# A nanobody against the helices and loop of a tetratricopeptide repeat protein

Burying a greasy side chain is usually favorable, while burying a carboxylate is costly unless a partner replaces the water it loses. The site on this Desulfovibrio tetratricopeptide repeat protein posed both situations at once: its helices mixed acidic and nonpolar residues, and a neighboring loop exposed a proline and backbone groups. The binder was a 115-residue nanobody. All structures and binding effects described here were computed, and none was measured.

Target sequence: MASDGDDGRPAVAPGPSASRLPPELAARLEALEAAVRTTPDSAGDWAELGNLLFDAGRVRESIHAYERSLALAPGNADVLTDLGIMYREDKAPQKAVECFRKALAADPRHENALFNVGVVLYTDLGRRDEAVAAWRRLLGVNPHARAPDGRAVAEMVRRLEEPLRRQ

Starting nanobody: QVQLQESGGGLVQAGGSLRLSCAVSGISLSLFRVYWYRQAPGKQRELVAIIFRFGYTFYADSAKGRFTISRDNTKNTVYLQMDNLKPEDTAVYYCNAATMDYDYWGQGTQVTVSS

Residues are numbered sequentially along each chain, without an antibody numbering scheme. Each variant was made from, and compared with, the template, meaning the leading design at that point. Initially, the binder's CDR2 loop lay on the target's helices, its CDR3 reached both helices and loop, and its CDR1 joined CDR3 around target Pro148.

## 1. Y56W

Y56W came out far behind in the prediction. The binder's Tyr56, in CDR2, had rested against target Ala47 and Glu48. With tryptophan there, no reliable binding arrangement emerged. The larger indole may have fitted poorly against this helix, although no specific clash could be identified.

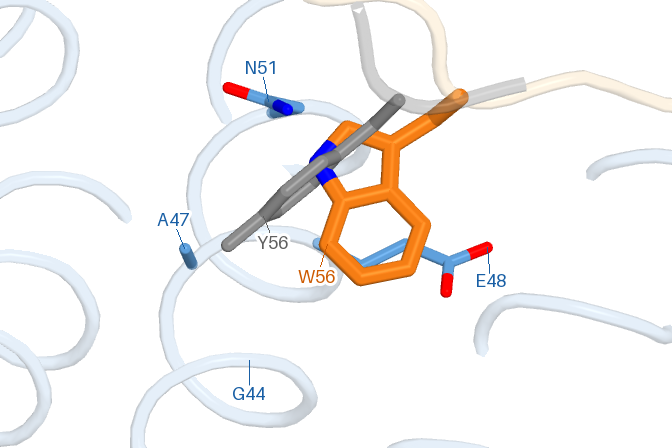
Y56W beside target Gly44, Ala47, Glu48 and Asn51, with the old side chain gray, the new one orange and target residues blue. These views use one predicted model apiece and draw its polar contacts as dashes; a bond that most other predictions lack is treated as absent in the text.

## 2. G26L

G26L was predicted to be harmless, but no help. Gly26 in the binder's CDR1 had only grazed target Arg146 and Gly150, whereas leucine lay against Arg146. The added contact was probably too peripheral to matter, and the template was kept.

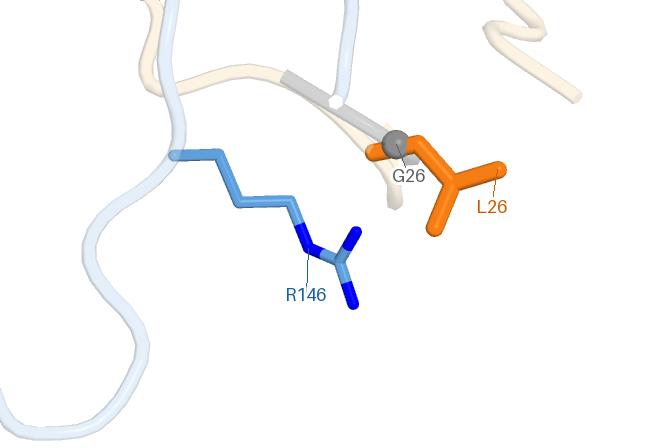
G26L beside target Arg146.

## 3. S28A and I50K

Together, S28A and I50K were predicted to impair binding severely. The binder's Ser28 (CDR1) had hydrogen-bonded to the backbone of target Arg146, and its Ile50 (CDR2) had leaned on target Leu25. The variant could not be placed with confidence. Alanine removed a hydroxyl and lysine brought charge to a nonpolar contact, so either could have been responsible.

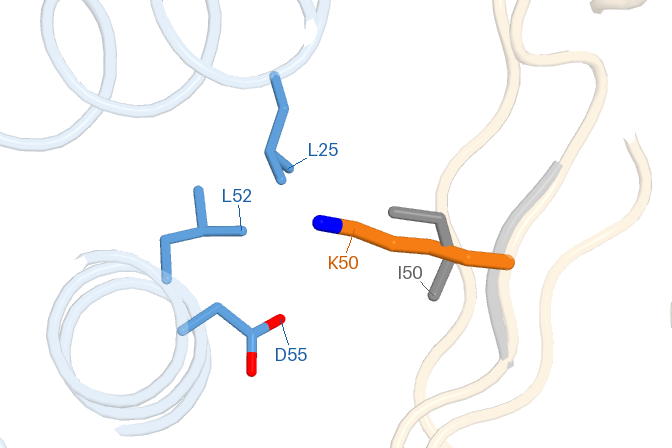
I50K near target Leu25, Leu52 and Asp55, with the variant overlaid on the template's pose.

## 4. F32S

The F32S variant was expected to be a much weaker binder. Phe32 in CDR1 had pressed against target Pro148, and with serine the complex became uncertain. Aromatic faces pair well with proline rings, and a small polar side chain presumably could not supply that surface or support the surrounding loop.

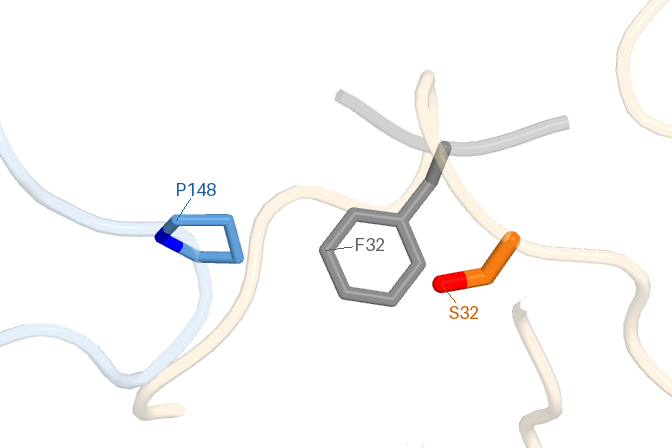
F32S beside target Pro148.

## 5. F52I and Y104N

Combining F52I with Y104N put the variant far behind in the prediction. The binder's Phe52 (CDR2) had covered target Asn51, while its Tyr104 (CDR3) had hydrogen-bonded to the backbone of target Pro148. No dependable pose remained. Aromatic rings were lost from two separate parts of the interface, and their effects could not be disentangled.

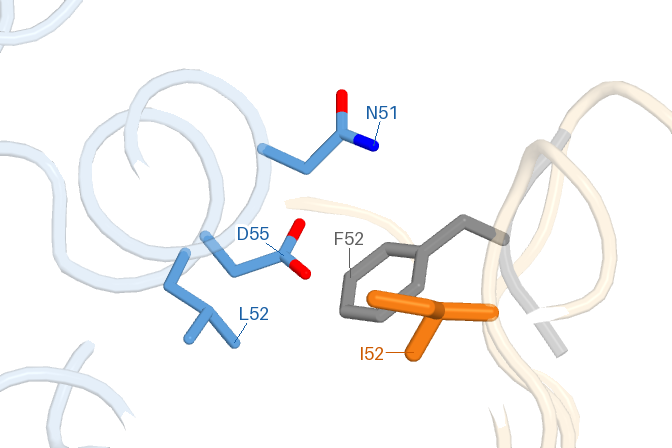
F52I near target Asn51, Leu52 and Asp55.

## 6. F52Y

F52Y was predicted to improve binding and became the template. Tyrosine kept the contact with target Asn51, although the binder's nearby Phe54 lost its hold on Asn51 and Asp82. These changes alone did not explain the gain. A hydroxyl plausibly suited the polar surroundings, and later, in the final model, Tyr52 hydrogen-bonded to target Asp55.

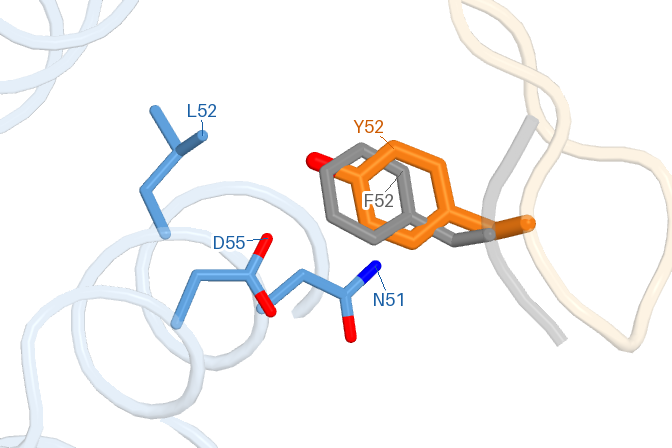
F52Y near target Asn51, Leu52 and Asp55.

## 7. Y52F and Y56R

The reversion Y52F, paired with Y56R, was predicted to be very harmful. The binder's Tyr56 had only brushed target Asn51 in this template, and Arg56 now formed a salt bridge with target Glu48. However, the pose shifted, and the restored Phe52 left Asn51 to skim target Leu52 and Asp55. The binder's Arg33 also parted from target Phe54, and its Leu47 from target Leu25. The new ion pair evidently did not compensate for the combined losses.

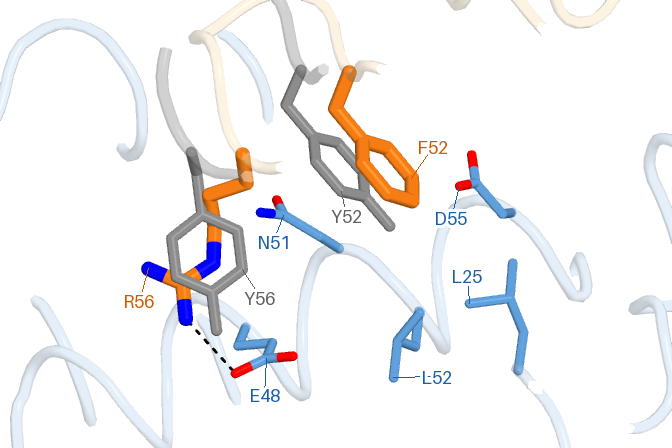
Y56R and Y52F among target Leu25, Glu48, Asn51, Leu52 and Asp55.

## 8. S28G and F32M

With S28G and F32M, the variant was expected to bind far more weakly. Glycine removed the CDR1 side chain at the hydrogen bond to target Arg146, and methionine replaced the ring against target Pro148 with a flexible chain. The binding mode was left unresolved. This agreed with the preference for a ring suggested by F32S, though glycine could also have loosened the loop.

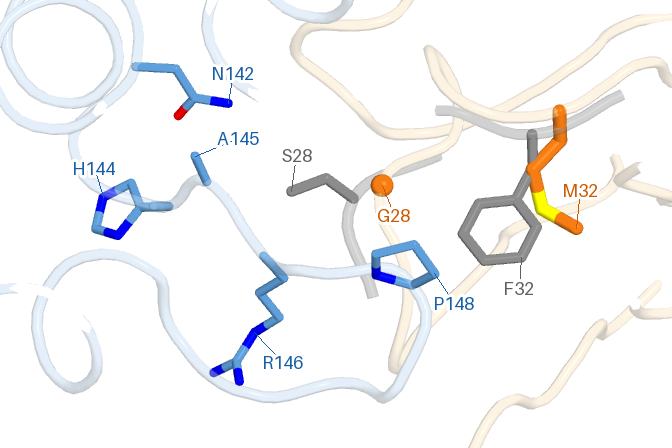
S28G and F32M near target Asn142, His144, Ala145, Arg146 and Pro148.

## 9. S28N and Y104H

S28N with Y104H fell far behind the template in the prediction. The binder's Asn28 still hydrogen-bonded to the backbone of target Arg146 and added contact with Ala145, while its His104 retained the bond to the Pro148 backbone. Elsewhere, binder Leu31 lost touch with target Phe115. That nonpolar loss may have contributed, but the largely preserved contacts did not account for so great a drop.

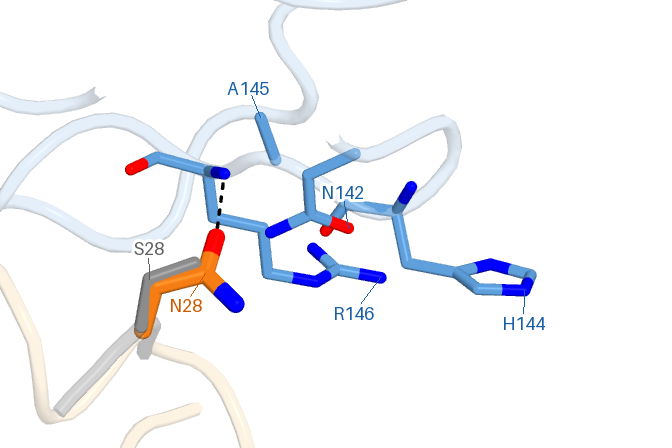
S28N near target Asn142, His144, Ala145 and Arg146.

## 10. D101M and Y104H

The CDR3 substitutions D101M and Y104H were predicted to impair binding greatly. The binder's Asp101 had no steady partner, and methionine merely grazed target Glu89. His104 kept the bond to the Pro148 backbone and also met target Asp149. The pose moved, and binder Phe54 regained target Asn51. These contacts offered no clear explanation. Histidine was common to this variant and the last, making it a suspect, but it was never tested alone.

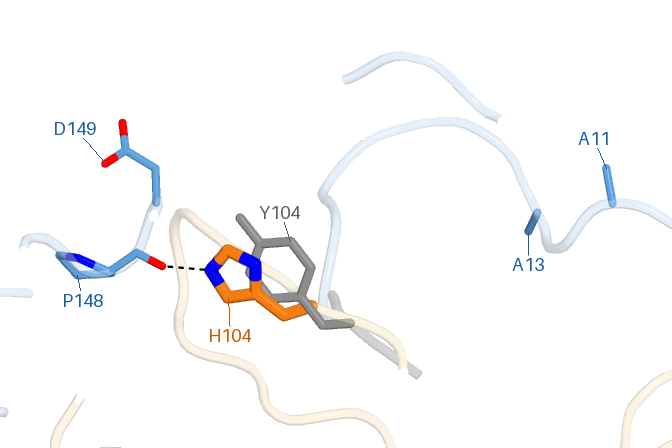
Y104H near target Ala11, Ala13, Pro148 and Asp149.

## 11. S28E and Y56N

S28E plus Y56N came out behind in the prediction. The binder's Glu28 lay against target Ala145 and Arg146, but lacked serine's backbone hydrogen bond and brought negative charge close to target Glu111. Asn56, like the tyrosine before it, hardly engaged target Asn51. Binder Phe54 gained contacts with target Asn51, Val79 and Asp82, while binder Tyr37 lost target Pro22. Repulsion and the missing bond were plausible causes, though Y56N may have shared the cost.

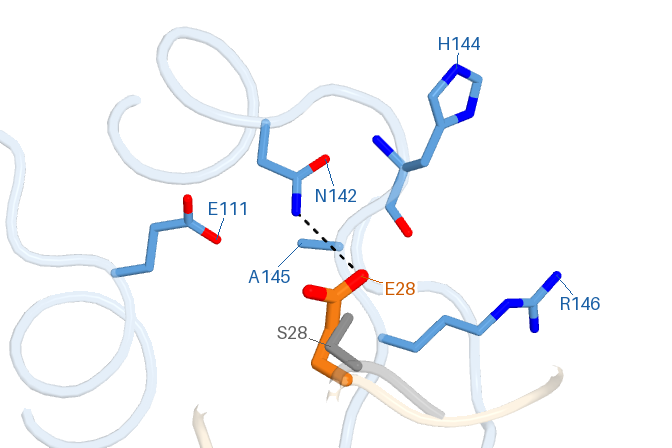
S28E near target Glu111, Asn142, His144, Ala145 and Arg146.

## 12. S28T and D103S

S28T and D103S were jointly predicted to be helpful, and both passed into the new template. The binder's Thr28 kept the hydrogen bond to the backbone of target Arg146 and added one between the two main chains. In CDR3, Asp103 had skimmed target Met1 and Ser3, whereas Ser103 rested on target Pro14. Binder Thr99 gained target Pro148, while Leu31 lost target Ala147 and Tyr37 lost target Pro22.

Threonine may have steadied CDR1 by retaining a hydroxyl on a branched side chain. Removing a carboxylate near an acidic target could also have helped, so neither substitution earned sole credit.

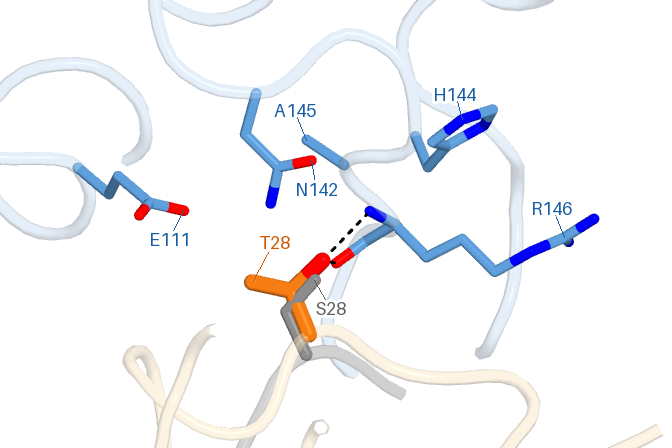
S28T near target Glu111, Asn142, His144, Ala145 and Arg146.

## 13. L31P and Y104L

The variant carrying L31P and Y104L was expected to be a far weaker binder. Leu31 in CDR1 had nestled among target Asn112, Phe115 and Pro148, and Tyr104 had bonded to the Pro148 backbone. No trustworthy complex was obtained. Proline shortens the reach and constrains the main chain, while leucine has no side-chain hydrogen-bond donor, so either could have disturbed the grip on the target loop.

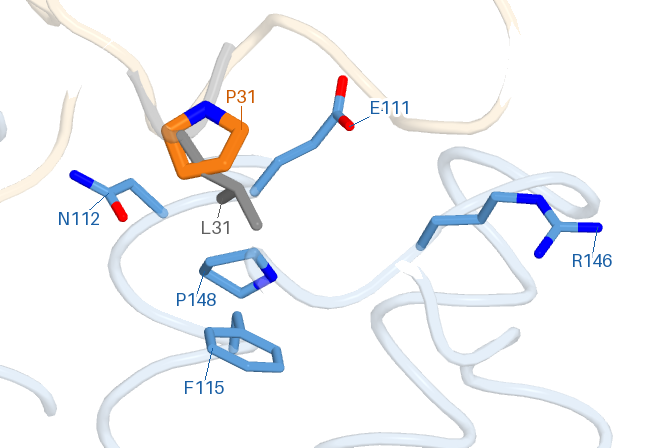
L31P near target Glu111, Asn112, Phe115, Arg146 and Pro148, with the variant overlaid on the template's pose.

## 14. S30P and Y102W

A large loss of binding was predicted for S30P with Y102W. The binder's Ser30 (CDR1) had hydrogen-bonded to target Glu111, and its Tyr102 (CDR3) had lain across target Pro148 and Asp149. The variant's position on the target was uncertain. Proline could not donate that bond, and tryptophan may have been too bulky, but the pairing concealed which mattered more.

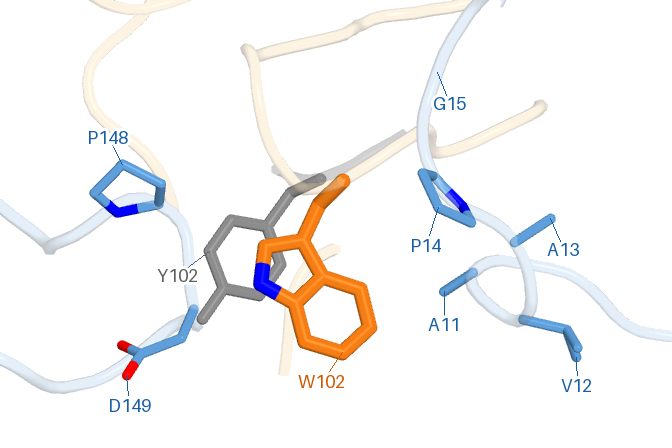
Y102W near target Ala11 to Gly15, Pro148 and Asp149, with the variant overlaid on the template's pose.

## 15. Y102A and Y104Q

Y102A and Y104Q were predicted to be strongly harmful together. They removed the CDR3 tyrosines that had covered target Pro148 and Asp149 and bonded to the Pro148 backbone, and no convincing pose survived. Glutamine can donate a hydrogen bond, but it probably could not reproduce tyrosine's shape and reach, while alanine offered little surface.

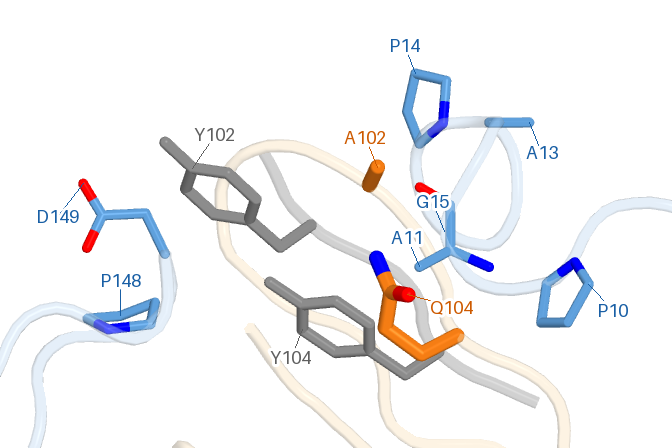
Y102A and Y104Q near target Pro10, Ala11, Ala13 to Gly15, Pro148 and Asp149, with the variant overlaid on the template's pose.

## 16. R53N and F54S

The CDR2 pair R53N and F54S came out ahead in the prediction, and both were kept. The binder's Arg53 had contacted target Asp78 and formed a salt bridge with Asp82, whereas Asn53 only brushed Asp78 and Asn112. The binder's Phe54 had scarcely reached Asp78, but Ser54 settled against it. Binder Ala60 gained target Glu24, and Tyr56 lost a hydrogen bond to target Asn76.

A small hydroxyl may have suited this acidic patch better than a poorly engaged phenyl ring. The binder's Arg33 was also paired with Asp82 in the resulting model, perhaps making Arg53 dispensable. The individual contributions remained unknown.

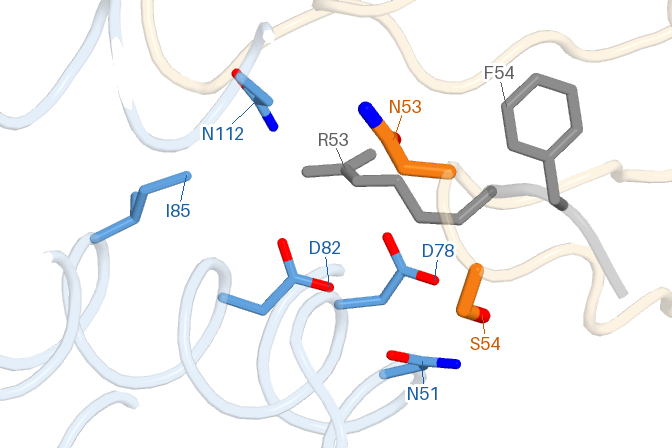
R53N and F54S near target Asn51, Asp78, Asp82, Ile85 and Asn112.

## The final design

The best design carried S28T, F52Y, R53N, F54S and D103S. It came out far ahead of the starting nanobody in the prediction, with a confidently modelled interface.

Final nanobody: QVQLQESGGGLVQAGGSLRLSCAVSGITLSLFRVYWYRQAPGKQRELVAIIYNSGYTFYADSAKGRFTISRDNTKNTVYLQMDNLKPEDTAVYYCNAATMDYSYWGQGTQVTVSS

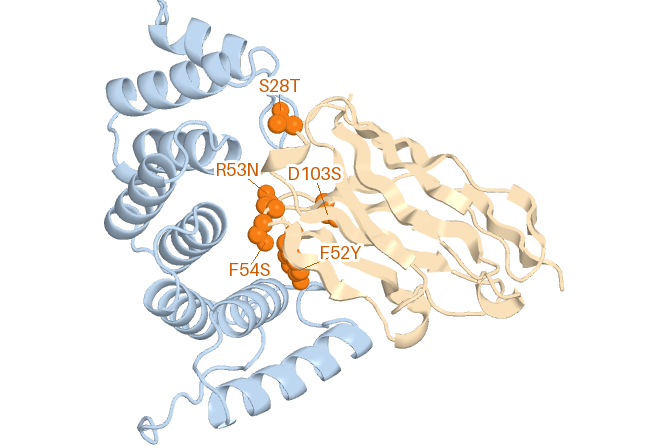
The final complex, with the target pale blue, the binder pale orange and side chains that differ from the start as orange spheres.

## What this target wants from a binder

At the target loop, the predictions favored surrounding Pro148 with nonpolar and aromatic side chains: the binder's Ile27, Leu31, Phe32 and Tyr102, with Tyr104 bonding to its backbone. Small hydroxyl residues suited the adjacent polar groups, with binder Thr28 at the Arg146 backbone and Ser30 at Glu111. Of these positions, only Phe32 was tested alone.

On the helices, the predictions favored tyrosine at binder positions 52 and 56, and the small polar pair Asn53 and Ser54 near target Asp78. In the final model, binder Arg33 paired with target Asp55 and Asp82, and Tyr35 joined Tyr52 in bonding to Asp55. Binder Leu47, Ile50 and Phe58 covered target Leu25, while Met100 met target Phe54, Met86 and Glu89.

The predictions argued against serine at binder position 32 and tryptophan at 56. Less certainly, because these substitutions came in pairs, they disfavored replacing Tyr102 or Tyr104, putting proline at 30 or 31, and placing lysine at 50 or glutamate at 28. An extra contact or salt bridge was not enough by itself, and the favored variants were those that kept the cluster around Pro148 while adjusting polar groups elsewhere.